Engineer: An isoleucine on a target loop sits amid this site, with several arginines around it. The target is CcmA, the cytochrome c biogenesis ATP-binding export protein from Alphaproteobacteria, and the design is a 63-residue minibinder.

Target: MEGFTGTELTCIRNERVVFAELDFSVTTGGALVLSGPNGSGKSSLLRVMAGISRPAEGQISWRGTPIAEDPETYFADMHYVGHRDAVKYSLTVRENLTFHCALRPVAPNIDRALDLTGLTALADLPARMLSAGQTRRLALARMLASPAPLWLLDEPTVSLDTRAMERLVAAIADHRAGGGIVVLSTNVALEIEGATTIDTSVFTGGNKPLWSGPLDSESPSGDEE

Starting binder: MNKEELLKLAKKISKRFPEQQQDKVLYFLEEVIEQEDDDDDDTEEEVEEFFLEVASQRFPVPQ

Computed backbone of the complex, before any changes:
Amino acid sequence: MEGFTGTELTCIRNERVVFAELDFSVTTGGALVLSGPNGSGKSSLLRVMAGISRPAEGQISWRGTPIAEDPETYFADMHYVGHRDAVKYSLTVRENLTFHCALRPVAPNIDRALDLTGLTALADLPARMLSAGQTRRLALARMLASPAPLWLLDEPTVSLDTRAMERLVAAIADHRAGGGIVVLSTNVALEIEGATTIDTSVFTGGNKPLWSGPLDSESPSGDEE
Amino acid sequence: MNKEELLKLAKKISKRFPEQQQDKVLYFLEEVIEQEDDDDDDTEEEVEEFFLEVASQRFPVPQ
Repeated sequence: MEGFTGTELTCIRNERVVFAELDFSVTTGGALVLSGPNGSGKSSLLRVMAGISRPAEGQISWRGTPIAEDPETYFADMHYVGHRDAVKYSLTVRENLTFHCALRPVAPNIDRALDLTGLTALADLPARMLSAGQTRRLALARMLASPAPLWLLDEPTVSLDTRAMERLVAAIADHRAGGGIVVLSTNVALEIEGATTIDTSVFTGGNKPLWSGPLDSESPSGDEE
Repeated sequence: MNKEELLKLAKKISKRFPEQQQDKVLYFLEEVIEQEDDDDDDTEEEVEEFFLEVASQRFPVPQ
């Protein structure tokens, strides 16, 4: 079974349901756009997918295998670019890419990543010297420095100018043409051909506190059993 | 917990891994800290358990 799926995912933060019984499915070369207002669980879902947040219920599978059964393969196959840039401000641009890529099993192409993001001339500057837009491009360059079939992007266009946004859209299209999968969140309309959209606010269950819901809200997941 | 306290905990957890992995574990946990919402009321023990869990998934130690 190919692709990236999640079933009956439930995320609880500070004793409140962020989303419950959330299902998703993306096939090879597909795109999943997470939509909904701020606070509707888009970032929480991406962090659960990225393995840096624990779901209360449910399962995620990668290429037919639950990620809990083979996390090493899953994490080698994915890139996550979170809401925060998460760069090391005391390190140079090149050092940020080098150390990030050393976590991965595939040899990186750092010079290509610098070129694709327009950071080559800045490679030897400490990251604290970068503008906000340059810092966001560095966060994206970490993803471009080595191949991975799954991209998880939290509002990736924030702080990007028009040129950088066009480069990102082109990189996504190229990734998908090679069979790659992308999941991204956005508050703005973004033209991604053939994307499936999930509005995470549909799965909030009314944001019921765990301790106060004797009456069941209807679940948008419905009758899938 | 504030960011300084979280970083100290990440250093503590990283030392439980083989020496050649410790810098990688710390680098990973620093990203976890950066991406997390700061408004959580998790106790130090809950955060420690979580850090160990997610680091062990990424950096499995042979038995």

How do they meet?

Analyst: Every structure and binding effect here is predicted by computation rather than measured in a laboratory. The binder's second helix lies across the site, with Phe28, Val32 and Gln35 against that isoleucine, the target's Ile52. The acidic loop that follows reaches target Arg47, and helix 3 meets target Arg54 and Phe75.

Engineer: How does E30L/V32P/E36D stack up against the starting design on binding?

Analyst: Far behind it in the predictions, with no reliable placement on the target. Leu30 cannot keep Glu30's salt bridge to target Lys88, and proline, lacking a backbone amide hydrogen, may distort helix 2 where Val32 meets target Ile52. The starting design stays.

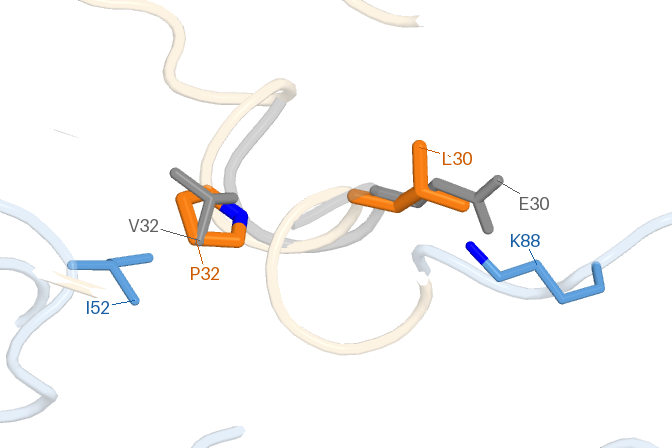
V32P and E30L overlaid on the earlier pose, with old side chains gray, new ones orange, and target Ile52 and Lys88 blue. The close-ups each come from a single predicted structure, whose polar contacts are dashed; the description keeps to bonds found in a majority of the models.

Engineer: How does E31F/E36V/R58Q affect the favourability of binding?

Analyst: It is predicted to drop sharply, and the bound arrangement becomes uncertain. In the starting binder, Glu31 rests on target Ala86, while Arg58 hydrogen-bonds to the backbone of target Ala50 and lies against Phe75. A shorter glutamine might not reach, but the three mutations cannot be separated.

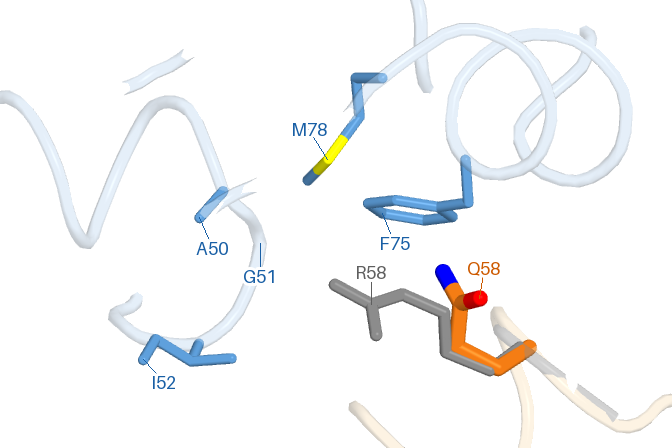
R58Q overlaid on the earlier pose, with target Ala50, Gly51, Ile52, Phe75 and Met78.

Engineer: Would Y27H/E31K/D40I bind the target less well?

Analyst: Yes, far less well as modelled, again without a dependable structure. Binder Tyr27 lies against target Lys88, Phe99, His100 and Leu103, and histidine offers less surface. The other mutations remove two negative charges and add a positive one, which may suit this basic site poorly.

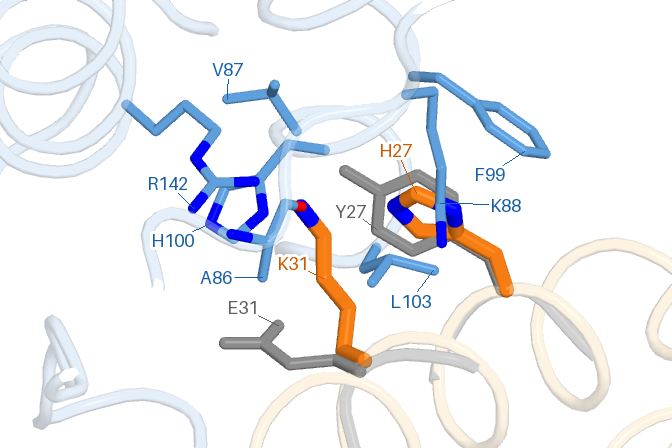
Y27H and E31K overlaid on the earlier pose, near target Ala86, Lys88, Phe99, His100 and Leu103.

Engineer: Could V32A/E36R/V54I cost the binder some grip?

Analyst: No, the predicted grip tightens greatly, making this the best design so far. Ala32 only grazes target Ile52, and Ile54, like the valine before it, grazes target Gly51. In the binder's loop, Arg36 gains a backbone hydrogen bond to target Arg84, Asp38 a salt bridge to that arginine, and Asp39 a backbone bond to target Asn14. Binder Glu31 also pairs with target Arg142, though binder Phe28 leaves target Ile52. Perhaps the smaller alanine lets the helix and loop settle differently, but no single mutation can take the credit.

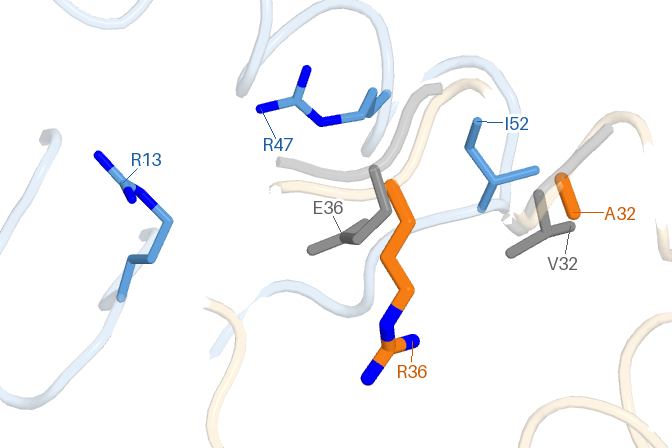
E36R and V32A with target Arg13, Arg47 and Ile52.

Engineer: How would adding K3E/E34I/Q57F change the interaction?

Analyst: It is expected to strengthen it, and all three carry forward. On helix 3, Gln57 touches target Pro71 and Phe75, whereas Phe57 reaches target Arg54, Ile67, Ala68 and Phe75, a largely nonpolar patch that plausibly suits a ring. Ile34 keeps the glutamate's contacts with target Arg84 and Ala86, and position 3 stays out of the interface. Binder Phe28 returns to target Ile52 and binder Tyr27 hydrogen-bonds to target His100, although the bridge to target Arg142 goes.

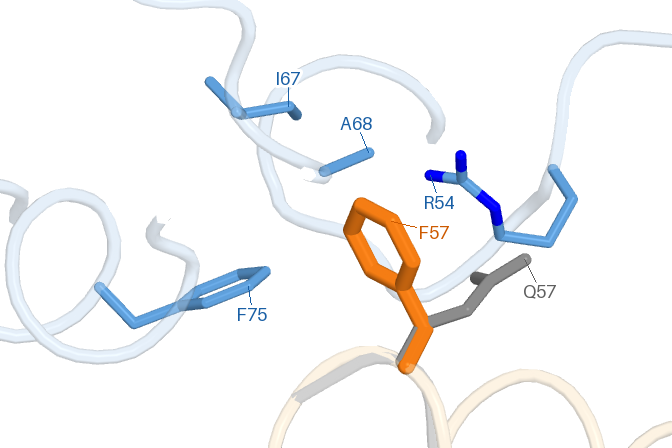
Q57F with target Arg54, Ile67, Ala68 and Phe75, the old binder overlaid on the new pose.

Engineer: If I34M/D38G/E53I went in, would the complex be more or less stable?

Analyst: Much less stable, by computation. Met34 still covers target Arg84 and Ala86 but loses the backbone hydrogen bond to Arg84, and Gly38 gives up the salt bridge there. Ile53 drops the glutamate's contact with target Arg54. Both the loop and helix 3 appear to loosen.

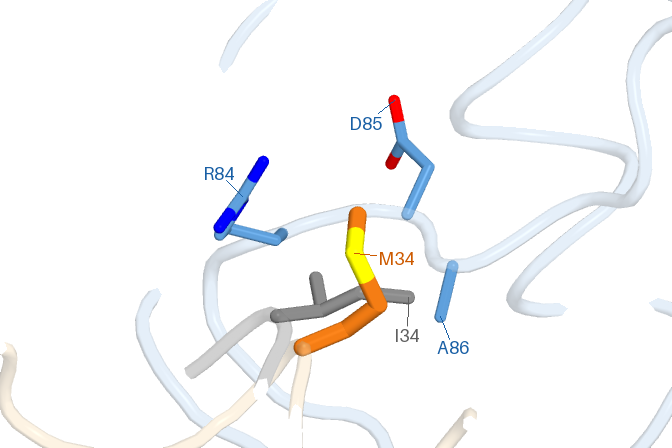
I34M with target Arg84, Asp85 and Ala86.

Engineer: How does Q35W/E53W/I54S compare with the best design so far?

Analyst: It falls behind in predicted binding. Trp35 keeps much of the glutamine's packing but loses hydrogen bonds to target Arg47 and the His83 backbone. Small, polar Ser54 gives up the isoleucine's hold on target Ile52 and Arg54. Trp53 touches more of that target loop than glutamate does, apparently without compensating.

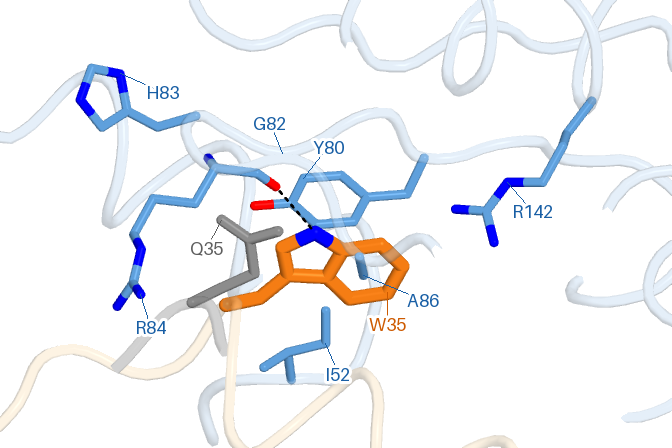
Q35W with target Ile52, Tyr80, Gly82, His83 and Arg84.

Engineer: What does D23I/D42Y/F50K do to the favourability of binding?

Analyst: It goes up in the model, so this becomes the best design so far. Asp23 hardly reaches the target, while Ile23 puts a nonpolar side chain on target Phe99. Tyr42 hydrogen-bonds to the backbone of target Asn14, where Asp42 has no lasting contact, and binder Asp39 and Asp40 now pair with target Arg13. These gains seem to outweigh Lys50 losing the phenylalanine's contact with target Ser53.

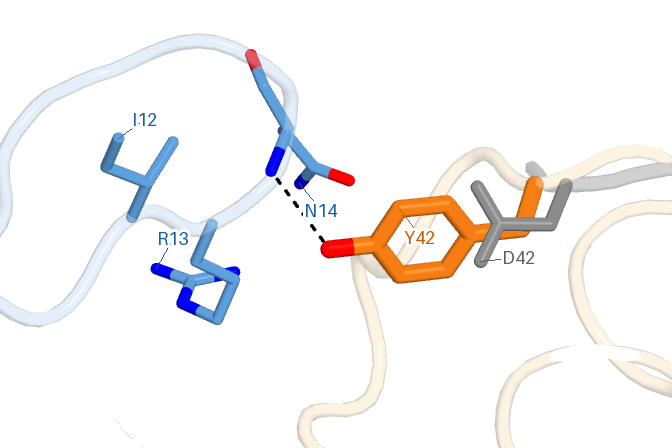
D42Y with target Ile12, Arg13 and Asn14.

Engineer: Would Y27E/A32V/I34E bind less well than that design?

Analyst: Yes, it is predicted to bind less well. Glu27 forms a salt bridge with target Lys88 but loses the tyrosine's packing and hydrogen bond with target His100. Val32 and Glu34 restore starting residues without changing partners, so the contacts say little about their share.

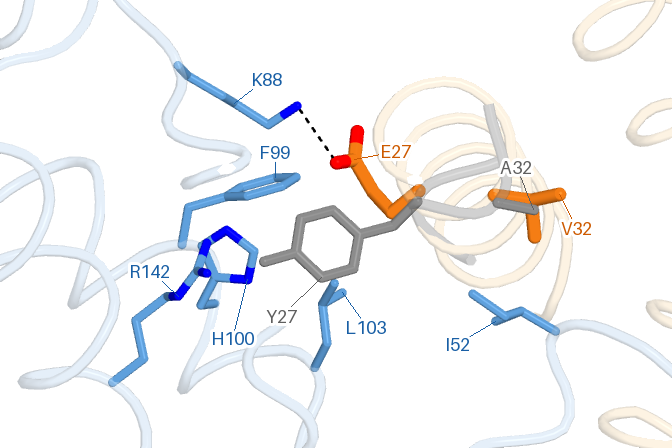
Y27E and A32V with target Ile52, Lys88, Phe99, His100 and Leu103.

Engineer: Could K24W/A32M/D39I loosen the grip?

Analyst: Yes, the modelled grip loosens greatly. Trp24 extends the lysine's contact with target Leu103 to Phe99 and Ala102, but binder Tyr27 slips off Leu103. Met32 still meets target Ile52, with more bulk to accommodate. Ile39 loses both the salt bridge to target Arg13 and the backbone bond to target Asn14, a plausible part of the cost.

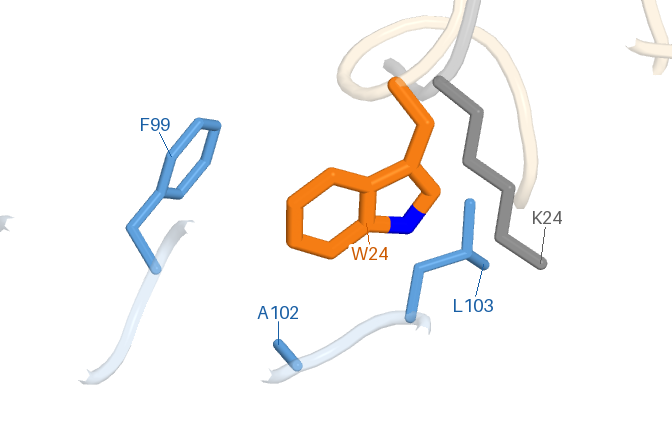
K24W with target Phe99, Ala102 and Leu103.

Engineer: How would F28H/E31I/I54E change the interaction?

Analyst: It would weaken it severely, the predictions say. His28 only brushes target Gly51 and Ile52, which phenylalanine covers, and Glu54 keeps target Ile52 but loses Ser53 and Arg54. Ile31 meets target Tyr80 as the glutamate does. Polar side chains may be poor company for the target's isoleucine.

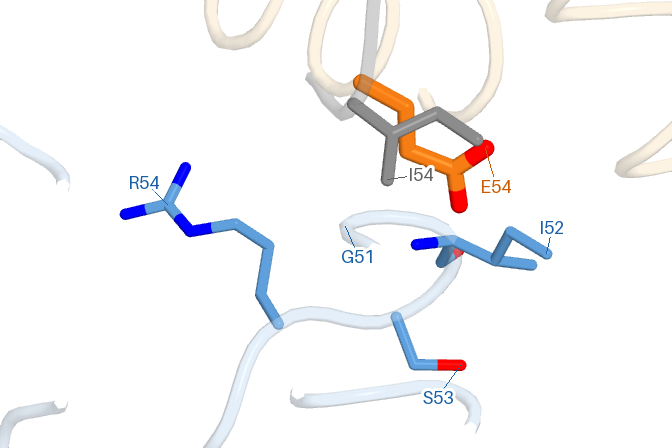
I54E with target Gly51, Ile52, Ser53 and Arg54.

Engineer: With E30K/E31L/R58K, would the complex be more or less stable?

Analyst: It is computed to be far less stable, with no trustworthy bound structure. Lys30 would put a positive charge by target Lys88, Glu30's salt-bridge partner, so repulsion is a reasonable guess. This round also replaces Glu31 against target Tyr80 and Arg58 against target Phe75.

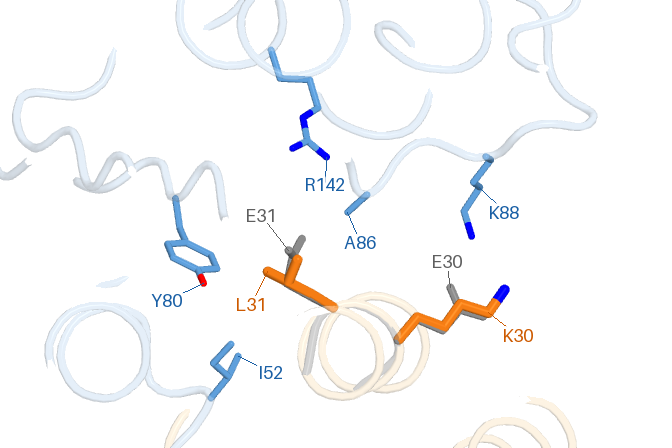
E31L and E30K overlaid on the earlier pose, with target Ile52, Tyr80, Ala86, Lys88 and Arg142.

Engineer: Where does D41S/E53Y/I54M stand against the best design so far?

Analyst: Behind it, as predicted. Ser41 still hydrogen-bonds to target Asn14, and Tyr53 still meets target Arg54. Met54 keeps target Ile52 but loses Ser53 and Arg54, and binder Phe57 also leaves that arginine. Branched isoleucine may seat helix 3 better than flexible methionine.

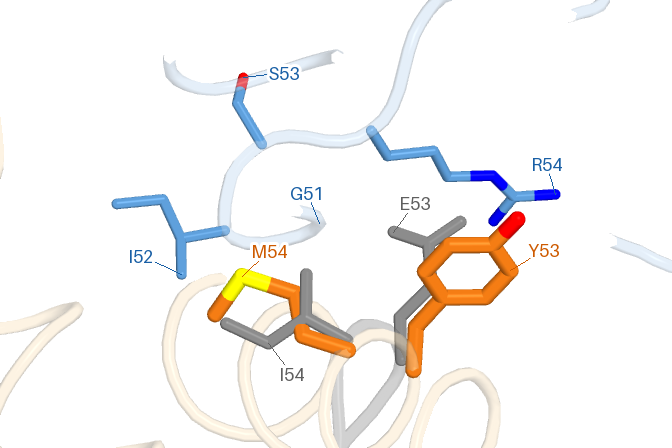
I54M and E53Y with target Gly51, Ile52, Ser53 and Arg54.

Engineer: How is the favourability of binding affected by Y27D/Q35N/D39E?

Analyst: It is about unchanged in the model, and the mutations are not kept. Asp27 trades target His100 for a salt bridge with Lys88. Asn35 leaves target Ile52 but preserves the glutamine's hydrogen bonds. Glu39 loses the bridge to target Arg13, while binder Glu31 gains one with target Arg142, so gains may balance losses.

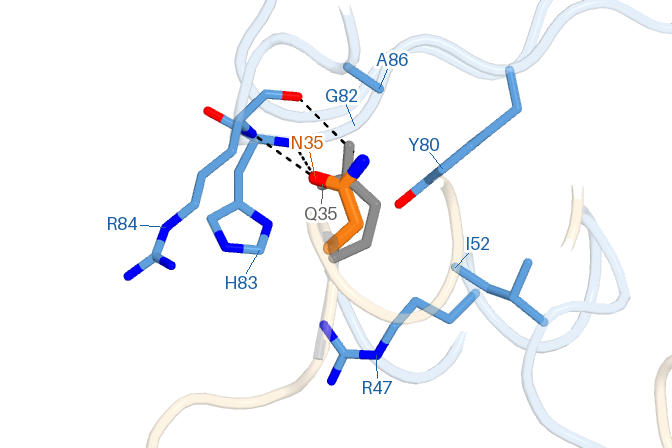
Q35N with target Arg47, Ile52, Tyr80, His83 and Arg84.

Engineer: Would A32Y/I34A/Y42N bind less well?

Analyst: Yes, weaker binding is expected. Tyr32 touches target Ile52, but binder Phe28 loses target Gly51 and Ile52, which suggests crowding. Ala34 keeps target Ala86 without reaching Arg84, and Asn42 lacks the tyrosine's bond to the backbone of target Asn14.

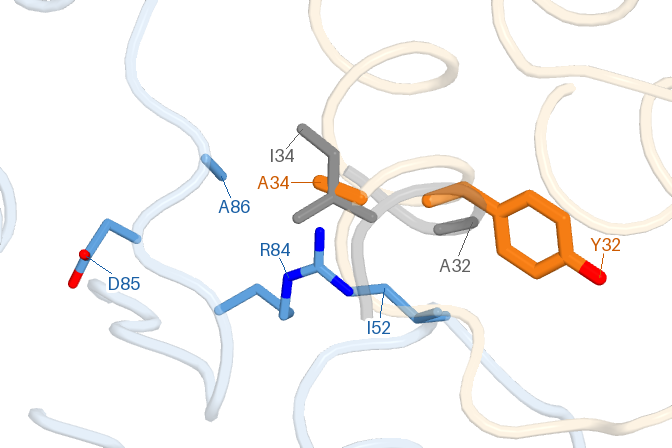
I34A and A32Y with target Ile52, Arg84, Asp85 and Ala86.

Engineer: Could Q35W/D39S/D41N cost some grip?

Analyst: Yes, the predicted grip loosens. Trp35 touches more of the target than glutamine does, yet again loses the hydrogen bond to the backbone of target His83. Ser39 replaces the salt bridge to target Arg13 with a hydrogen bond, while Asn41 keeps the backbone bond to target Asn14. Extra packing seems a poor substitute for these polar pairings.

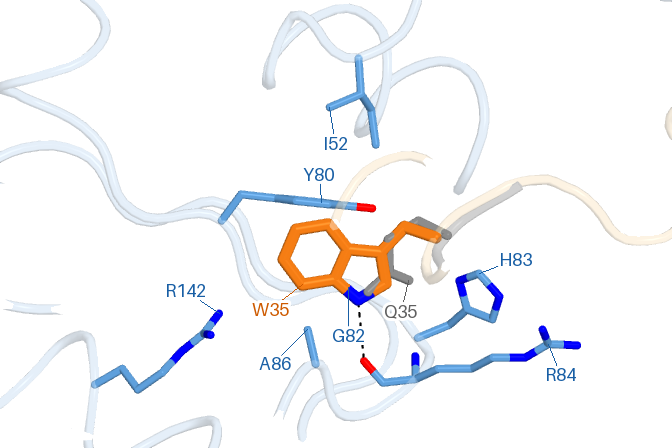
Q35W with target Ile52, Tyr80, His83, Arg84 and Ala86.

Engineer: How would Q20E/Y27D/Q35N change the interaction?

Analyst: It likely wouldn't, according to the predictions, so the best design so far stays. Neither residue at position 20 holds the target. Asp27 again pairs with target Lys88, Asn35 keeps its bonds to the backbone of target His83 and Arg84, and binder Glu31 bridges to target Arg142. In this combination, a ring at 27 appears dispensable.

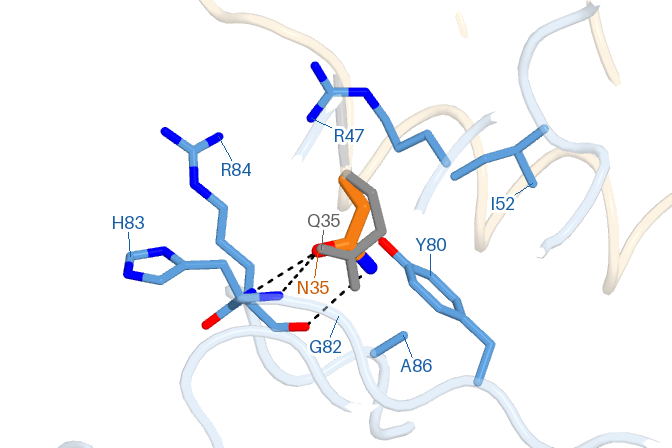
Q35N with target Arg47, Tyr80, Gly82, His83 and Arg84.

Engineer: Which design comes out best overall?

Analyst: The one combining V32A/E36R/V54I, K3E/E34I/Q57F and D23I/D42Y/F50K. Its interface is confidently modelled, and it is predicted to bind far better than the start.

Its sequence: MNEEELLKLAKKISKRFPEQQQIKVLYFLEEAIIQRDDDDDYTEEEVEEKFLEIASFRFPVPQ

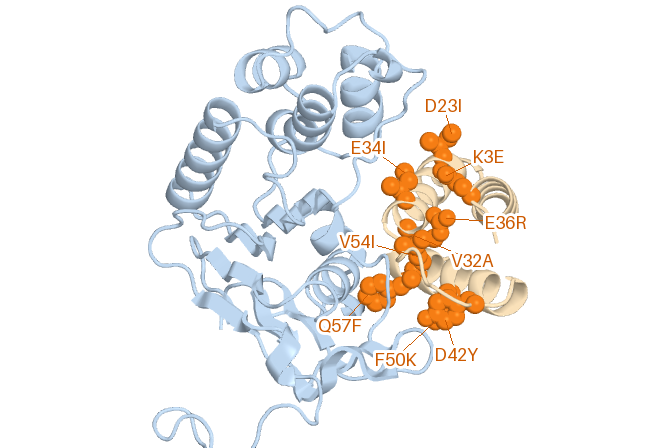
The whole final complex, with the target pale blue, the binder pale orange and side chains that differ from the start as orange spheres.

Engineer: What does this target want from a binder?

Analyst: The predictions favor nonpolar cover for target Ile52, from binder Phe28, a small Ala32 and a branched Ile54. Around these, binder Phe57 meets the target's Ile67 and Phe75 patch, Ile34 meets target Arg84 and Ala86, and Ile23 meets target Phe99. They also favor an amide at binder position 35 for the backbone of target His83 and Arg84. Tyrosine serves at 27, with aspartate about level when accompanied by Asn35.

The basic residues appear to want acids: binder Glu30 for target Lys88, and Asp37 through Asp40 for target Arg13, Arg47 and Arg84, with binder Tyr42 bonding to target Asn14. Because the mutations come in groups, each preference is an inference. The predictions argue against proline or bulk at 32, tryptophan at 35, polar residues at 28 or 54, and stripping the acids that face the target's positive charges.